The target is a gamma-butyrobetaine hydroxylase-like N-terminal domain-containing protein from Fibrobacterota: MLQPKKFFRTPDGKLGVEWNDGTRGACSIRDLRCACPCALCVDEHTGVKTLDDSTVSNDIKLVKVQSVGRYAATLSFSDGHSSGIYPYDKLKDLTDLG

The starting antibody Fv, with heavy (HC) and light (LC) chains each numbered sequentially: VH: QVQLQESGPGLVKPSETLSLTCTVSGFSVSSSDLHWVRQAPGKGLEWLGVIYQKGFPVYNTPFTSRLTISVDTSKNQFSLKLSSVTAADTAVYYCAREEDDLIAHWGQGTLVTVSS VL: EIVLTQSPDFQSVTPKEKVTITCRASQSVEEDLHWYQQKPDQSPKLLIKHVSTLESGIPSRFSGSGSGTDFTLTINSLEAEDAATYYCQQNDFEAATFGQGTKLEIK

Predicted starting complex, target first:
């Protein structure tokens, strides 16, 4: 089961993740915010993204990372948005790209 | 030139609300993430909280029930209110501006004494 | 919660000596570790960022090293104006944590 060993801030301000298999990845905070899977950002029936990326500041920051069970984390952002639950397979995909 | 200056009463009675204002120049309060930090006499630095550019505040856990940080963009100021103070809240209070994710620009600090 | 523990709490030193201050994090902070200097009756001043990068205007006698949980601030050939309290600090996703401080006094 893929799980994060730790979350950390990279020197260039990204979310870094070390996974329990020893691999590491990173993702910019803006990309994380623009990829939020919650019902406010993605239509839950069609799966079509409804969040307009232009409304997300380039200066957006990550405020908190909180585990949800053993398979996901909630990410809280400096725009007050905290409704997204990111499954670890989604976080893995996002942090492998960055 | 970036500058920050704290102002407010130097003496506050126990159980009352400590209220401070930070007046800034050289930048807009809406363009930076802004912090409050305090230092009890002879003690170390204690982070109180931040208010982000969009007006969203985050407080250090021990203070979440008593602390309010807010911004007044028309006066280019941000403020701190700490309710129900005790002698343990006696400290020098600093406002500070973040740059490149680091607390880099500090005010002079103002001593607030909580005493009967 | 990340706790930063500095050592020593206090050190009395002679000018021109090499001074070493340590900071230990309760869990890995990678390279998200910074140093501040606070001279008597002054505001804190950012000294070193991201472990080893000197802030603009900081003399080259200051250096930082370490990674993960163990970090060191070094002052090569101490000068009288270096009498101050030094704090390590980390940012855990907008939660700033300071060490308890190390006070340097000149003999």
């Amino acid at each position: 089961m893929l799980q994060p060993k730790k979350f950390f801030r990279t020197p260039d301000g990204k979310l870094g993740v070390e996974w329990n298999d020893g691999t590491r990845g990173a993702c910019s905070i803006r990309d994380l915010r623009c990829a939020c899977p919650c019902a406010l950002c993605v239509d839950e029936h069609t799966g079509v993204k409804t969040l307009d990326d232009s409304t997300v500041s380039n200066d957006i920051k990550l405020v908190k990372v909180q585990s949800v069970g053993r398979y996901a984390a909630t990410l809280s952002f400096s725009d007050g948005h905290s409704s997204g639950i990111y499954p670890y397979d989604k976080l893995k995909d996002l942090t492998d790209l960055g | 030139q970036v500058q920050l200056q704290e102002s407010g009463p130097g003496l506050v009675k126990p159980s009352e609300t400590l209220s401070l204002t930070c007046t800034v120049s050289g930048f807009s309060v809406s363009s930076s993430d802004l912090h409050w930090v305090r230092q009890a006499p002879g003690k170390g630095l204690e982070w109180l909280g931040v208010i982000y550019q969009k007006g969203f505040p985050v407080y250090n856990t021990p203070f979440t029930s008593r602390l309010t940080i807010s911004v007044d963009t028309s006066k280019n100021q941000f403020s701190l209110k700490l309710s129900s103070v005790t002698a343990a809240d006696t400290a020098v209070y600093y406002c500070a501006r973040e740059e490149d994710d680091l607390i880099a620009h500090w005010g002079q600090g103002t001593l607030v004494t909580v005493s009967s | 919660e990340i706790v930063l523990t500095q050592s020593p709490d206090f050190q009395s030193v002679t000018p021109k000596e090499k001074v070493t201050i340590t900071c230990r994090a309760s869990q890995s902070v990678e390279e998200d570790l910074h140093w501040y200097q606070q001279k008597p009756d002054q505001s804190p001043k950012l000294l070193i960022k991201h472990v080893s990068t000197l802030e603009s205007g900081i003399p080259s006698r200051f250096s930082g090293s370490g990674s993960g949980t163990d970090f060191t601030l070094t002052i090569n050939s101490l000068e009288a104006e270096d009498a101050a309290t030094y704090y390590c600090q980390q940012n855990d996703f907008e939660a700033a944590t300071f060490g308890q401080g190390t006070k340097l006094e000149i003999k």

All structures and effects here come from comparing computed models of the interface, and none is measured.

## Mutant 1: HC F56V

HC F56V is predicted to leave binding about the same, so the starting design remains the running best. In CDR-H2, Phe56 lies against target Ser78 and Gly80. Valine meets Ser78 and Asp79, while HC Val58 loses target Val63. A smaller hydrophobic side chain apparently serves about as well on this loop.

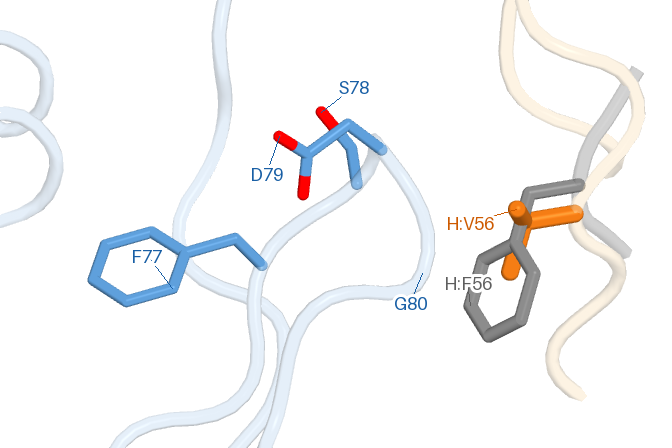
HC F56V, with the old side chain gray, the new one orange, and target Ser78, Asp79 and Gly80 blue. In every panel, a dashed line is a polar contact in that particular model; the discussion ignores those that don't recur across predictions.

## Mutant 2: LC F93S

LC F93S is predicted to impair binding severely. Phe93 in CDR-L3 nestles among target Phe8, Arg9, Leu15 and Leu62. With serine, the antibody cannot be placed reliably, suggesting that this largely hydrophobic patch needs a bulky anchor.

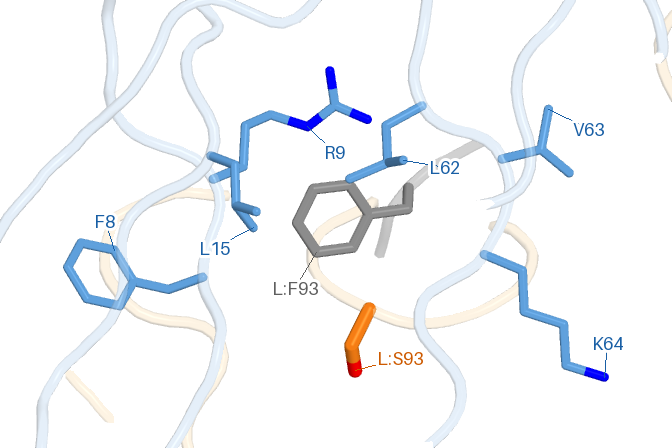
LC F93S overlaid on the earlier pose, with target Phe8, Arg9, Leu15 and Leu62.

## Mutant 3: HC D101Y

HC D101Y is predicted to improve binding greatly and joins the running best. Asp101 in CDR-H3 forms a salt bridge with target Lys61. Tyrosine gives up the charge but rests against Asp12, Gly13 and Lys61, and HC Gln53 gains contact with target Asp59. Spanning these target loops probably outweighs the lost bridge, especially as HC Asp33 and Glu98 already pair with Lys61.

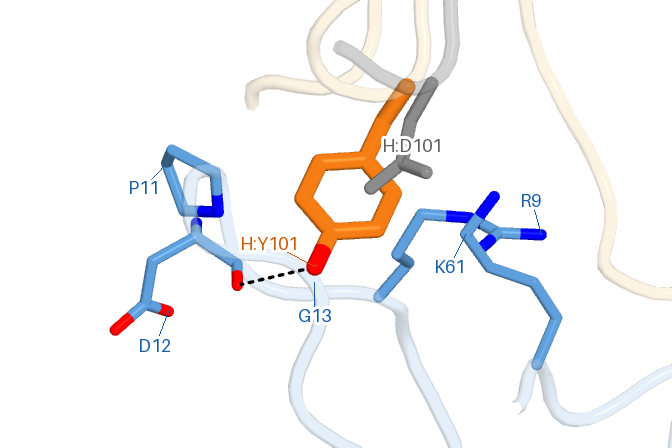
HC D101Y beside target Asp12, Gly13 and Lys61.

## Mutant 4: LC E30L

With LC E30L, predicted binding is sharply impaired. Glu30 in CDR-L1 forms salt bridges with target Lys6 and Arg24 and touches Phe8. Leucine keeps only Phe8, and LC His50 loses target Pro11. Although the glutamate sits near the like-charged target Glu18, relieving that repulsion seems poor compensation for the bridges.

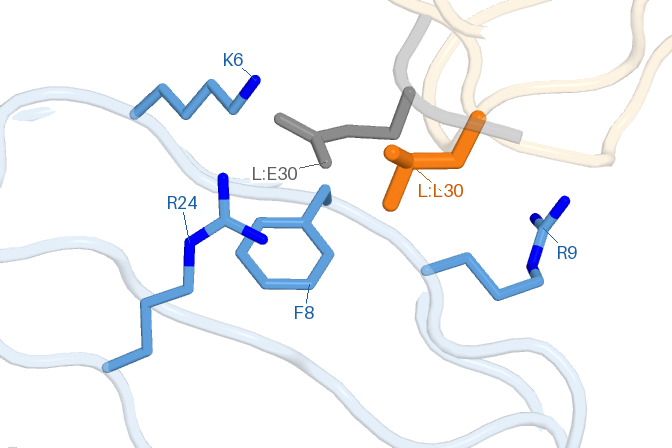
LC E30L with target Lys6, Phe8 and Arg24.

## Mutant 5: HC Y101N

HC Y101N is predicted to impair binding. Asparagine hydrogen-bonds to target Lys61 but lacks the ring's packing across Asp12, Gly13 and Lys61. Even an added hydrogen bond from LC Ser28 to target Lys6 does not compensate, which points to the value of covering this surface.

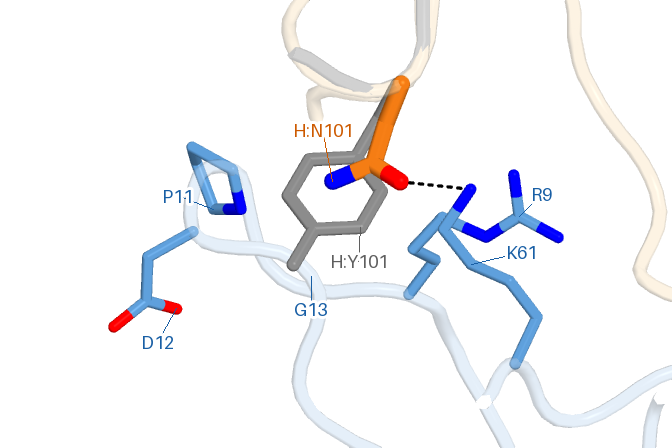
HC Y101N near target Asp12, Gly13 and Lys61.

## Mutant 6: LC E30W

The prediction for LC E30W is impaired binding. Tryptophan leans on target Phe8 and Arg24 but cannot replace the salt bridges to Lys6 and Arg24. Its contact with the arginine may explain why it costs less than leucine.

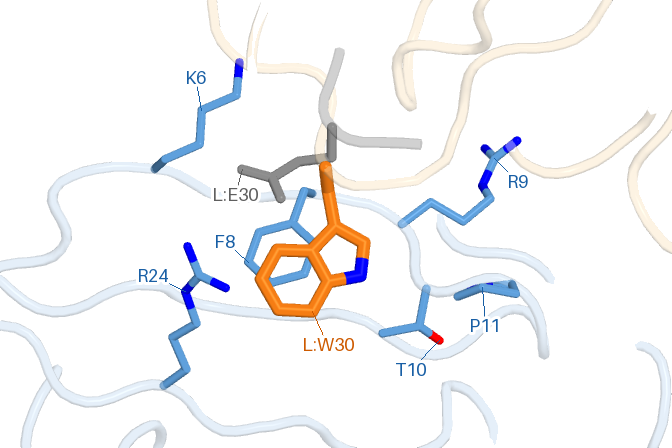
LC E30W beside target Lys6, Phe8 and Arg24.

## Mutant 7: HC F56R

HC F56R is predicted to impair binding heavily. Arginine only grazes target Ser78 and Gly80, where phenylalanine sits snugly. Since valine is tolerated, the likely problem is a flexible, charged side chain that fails to settle against the loop.

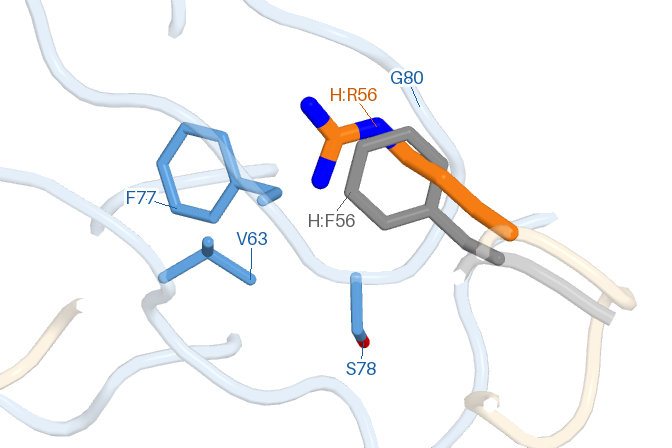
HC F56R with target Ser78 and Gly80.

## Mutant 8: HC K54S

Predicted binding improves with HC K54S, which is carried forward alongside HC D101Y. Lys54 in CDR-H2 scarcely reaches target Ser57, whereas serine hydrogen-bonds to the backbone of target Ser78. A short hydroxyl side chain plausibly makes that bond with little loss of flexibility.

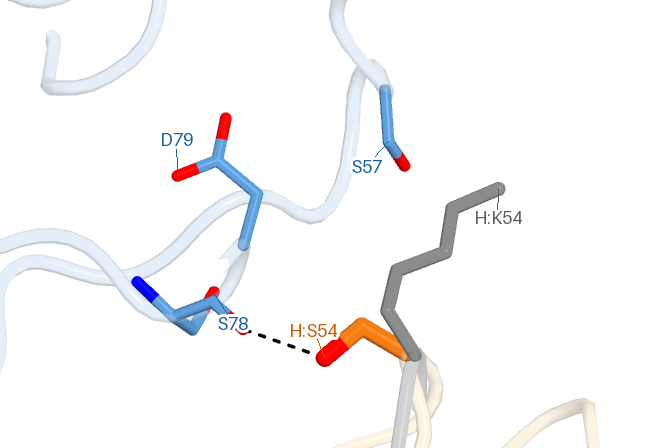
HC K54S near target Ser57, Ser78 and Asp79.

## Mutant 9: LC E30W

On the updated running best, LC E30W is again predicted to impair binding. Packing against target Phe8 and Arg24 replaces the salt bridges to Lys6 and Arg24, and LC Phe93 loses target Val65. HC Tyr101 and LC Asp32 gain polar contacts with target Arg9, as does LC Ser28 with Lys6, but these apparently fall short.

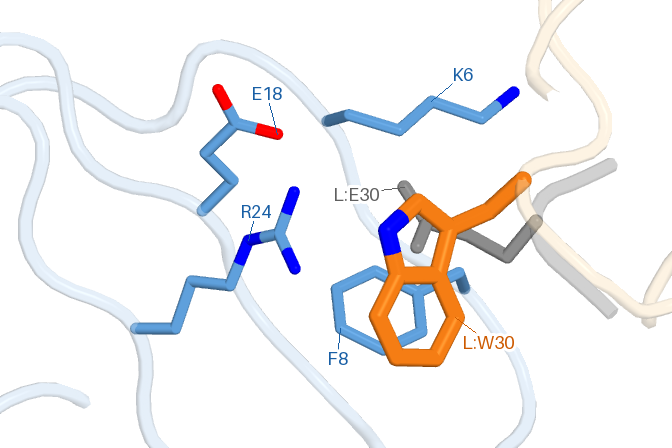
LC E30W among target Lys6, Phe8, Glu18 and Arg24.

## Mutant 10: LC E94I

LC E94I is predicted to impair binding markedly. Glu94 in CDR-L3 lies against target Lys64, while isoleucine finds no stable partner. Contacts elsewhere shift toward target Arg9 and away from Pro11 and Asp12. An acid may suit these basic surroundings even without a direct salt bridge.

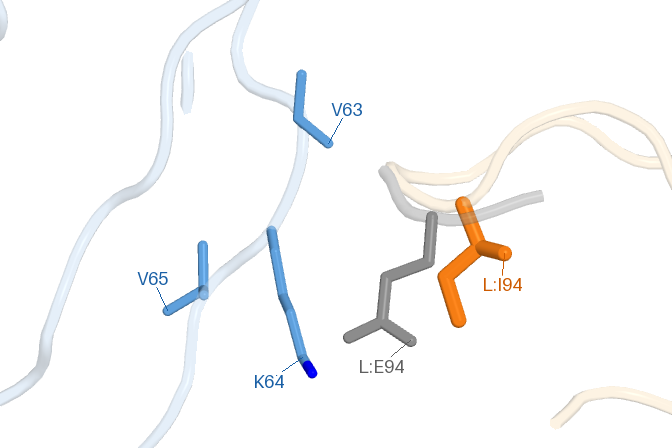
LC E94I beside target Val63, Lys64 and Val65.

## Mutant 11: HC Q53Y

HC Q53Y strongly impairs predicted binding. Gln53 in CDR-H2 touches target Asp59. Tyrosine keeps that contact and adds packing and a hydrogen bond with Ser57, so the contacts do not explain the loss.

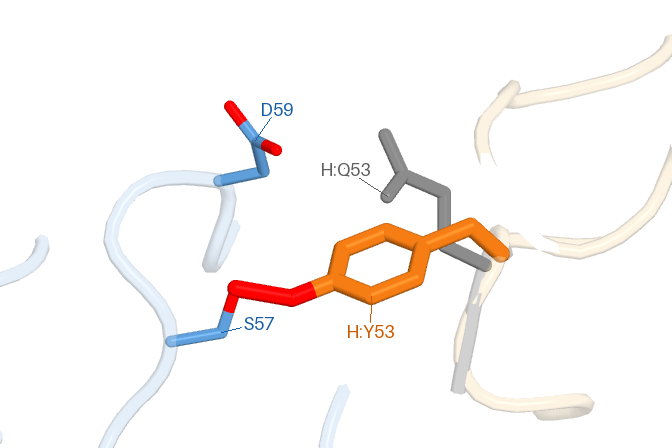
HC Q53Y with target Ser57 and Asp59.

## Mutant 12: LC F93W

LC F93W is predicted to impair binding. Tryptophan retains target Phe8, Arg9, Leu15, Leu62 and Val65 and also reaches Phe7. Elsewhere, contacts with Arg9 are gained, but HC Tyr101 loses target Asp12 and LC His50 loses Pro11. The larger ring may fit only by nudging the surrounding interface.

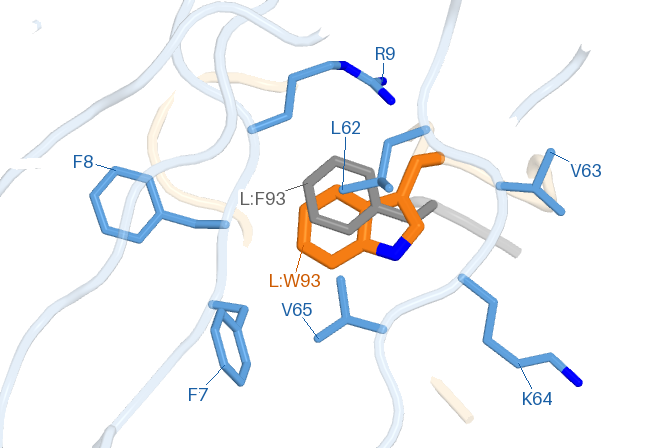
LC F93W among target Phe7, Phe8, Arg9, Leu62 and Val65.

## Mutant 13: HC Y101K

A large impairment of binding is predicted for HC Y101K. Lysine keeps target Gly13 but loses Asp12 and Lys61, and HC Gln53 parts from target Asp59. Beyond removing the ring, the mutation puts a positive charge near Lys61 and Arg9, possibly why it fares worse than asparagine.

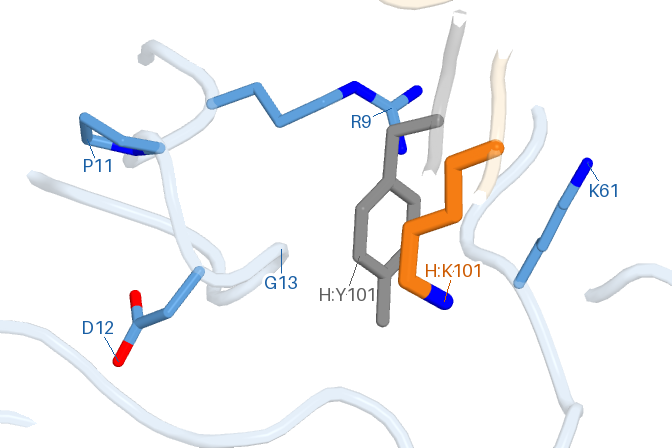
HC Y101K near target Arg9, Asp12, Gly13 and Lys61.

## Mutant 14: HC F56P

HC F56P is predicted to impair binding severely. Contact moves from target Ser78 and Gly80 to Asp79 and Gly80, and HC Ser54 loses its hydrogen bond to the Ser78 backbone. Proline's constrained backbone probably reshapes CDR-H2 in a way valine does not.

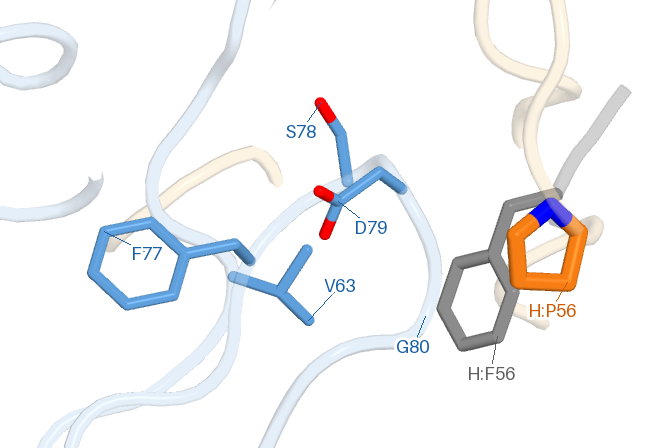
HC F56P beside target Ser78, Asp79 and Gly80.

## Mutant 15: HC Y52F

HC Y52F is predicted to improve binding and enters the running best. Either ring in CDR-H2 contacts target Lys61, Val63 and Ser78. With phenylalanine, HC Phe56 gains target Asp79, HC Tyr101 and LC Asp32 gain polar contacts with Arg9, and LC Glu94 leaves Lys64. Dropping a hydroxyl with no evident partner may make the ring easier to bury.

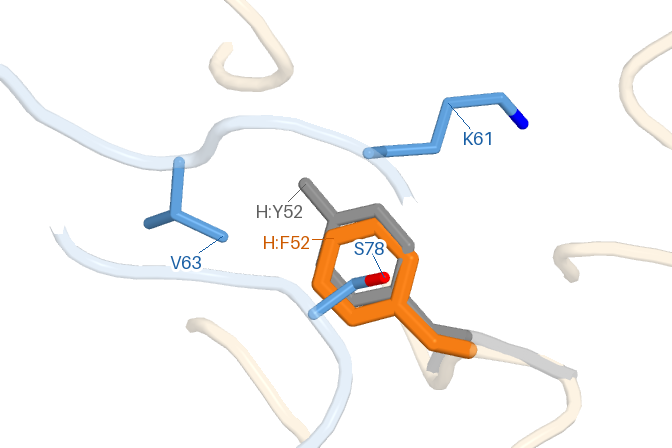
HC Y52F with target Lys61, Val63 and Ser78.

## Mutant 16: HC F52Q

With HC F52Q, predicted binding is greatly impaired. The ring's packing against target Lys61, Val63 and Ser78 disappears, and the antibody docks differently, with glutamine hydrogen-bonding to Ser67 and the Val65 backbone. An aromatic ring here seems to help hold the orientation.

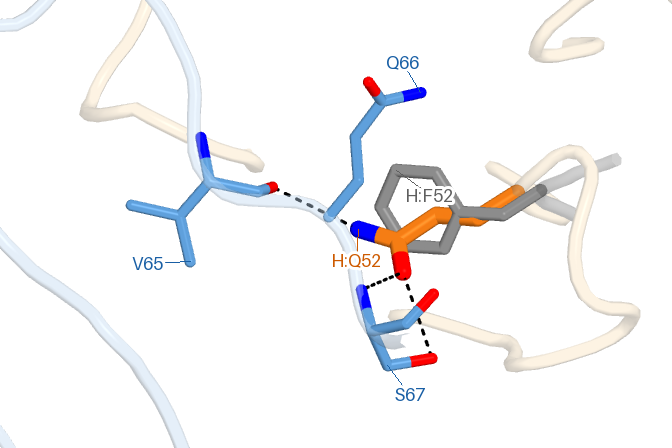
HC F52Q near target Val65, Gln66 and Ser67, with the previous binder overlaid on the mutant's pose.

## Mutant 17: HC S54D

HC S54D is predicted to impair binding sharply. The hydrogen bond to the target Ser78 backbone is lost, and aspartate pairs with target Arg9 in a different pose. The original site may disfavor a carboxylate, which cannot donate a hydrogen bond and would lie near target Asp79.

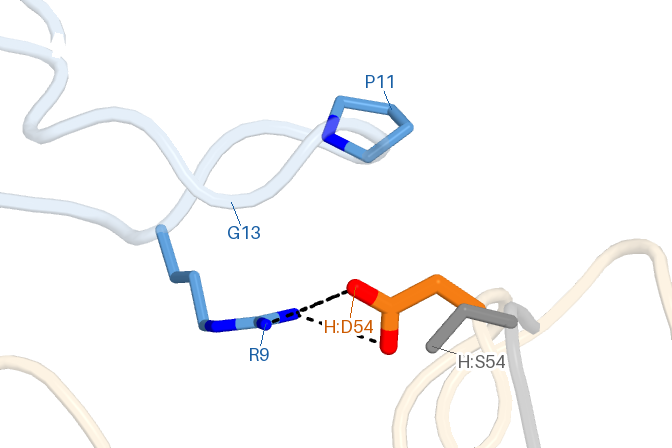
HC S54D near target Arg9, Pro11 and Gly13, with the previous binder overlaid on the mutant's pose.

## Mutant 18: LC E94R

LC E94R heavily impairs predicted binding. In the running best, Glu94 now forms a salt bridge with target Arg9 and touches Lys61. Arginine merely brushes Val63, and HC Tyr101 loses target Asp12. As with isoleucine, losing the acid is the likely cost, perhaps compounded by repulsion.

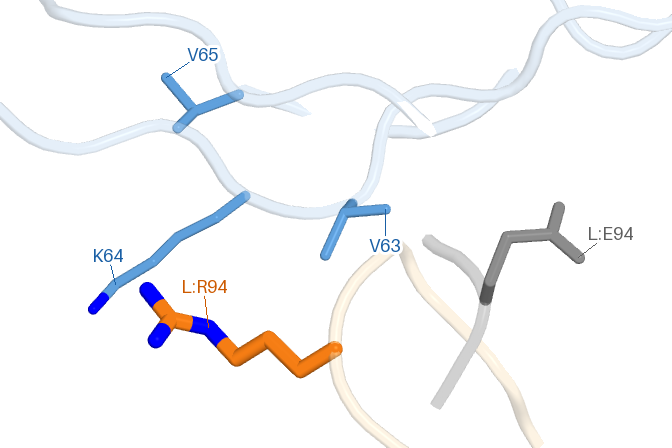
LC E94R near target Val63, Lys64 and Val65, with the previous binder overlaid on the mutant's pose.

## The final design and the target's preferences

The best design overall is mutant 15, carrying HC Y52F + K54S + D101Y, and it is predicted to bind far better than the start: VH: QVQLQESGPGLVKPSETLSLTCTVSGFSVSSSDLHWVRQAPGKGLEWLGVIFQSGFPVYNTPFTSRLTISVDTSKNQFSLKLSSVTAADTAVYYCAREEDYLIAHWGQGTLVTVSS VL: EIVLTQSPDFQSVTPKEKVTITCRASQSVEEDLHWYQQKPDQSPKLLIKHVSTLESGIPSRFSGSGSGTDFTLTINSLEAEDAATYYCQQNDFEAATFGQGTKLEIK

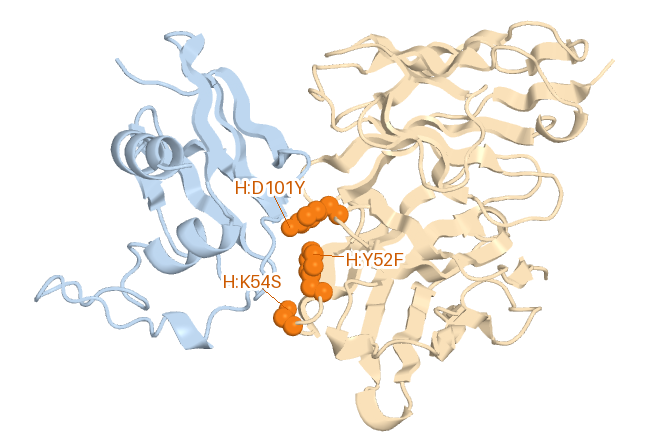
The final complex, with the target pale blue, the binder pale orange, and HC Y52F + K54S + D101Y as orange spheres.

The predictions favor aromatic anchors matched to their sites. At LC 93, against the target patch of Phe8, Leu15, Leu62 and Val65, phenylalanine outperforms both serine and tryptophan. Tyrosine at HC 101 spans target Asp12, Gly13 and Lys61, and phenylalanine at HC 52 covers Lys61, Val63 and Ser78. The target's Ser78 loop prefers a small hydrogen-bond donor at HC 54 and a hydrophobic residue, phenylalanine or valine, at HC 56.

Around these anchors, the models favor acids facing the target's basic residues: LC Glu30 for Lys6 and Arg24, and LC Glu94 near Arg9 and Lys61. LC Asp32, HC Asp33 and HC Glu98 also form modelled salt bridges, though no mutant tests them.

The predictions argue against hydrophobic replacements at LC 30 or 94, positive charge at HC 56, HC 101 or LC 94, and smaller polar residues in place of the anchors. In CDR-H2, they also disfavor tyrosine at 53, aspartate at 54 and proline at 56.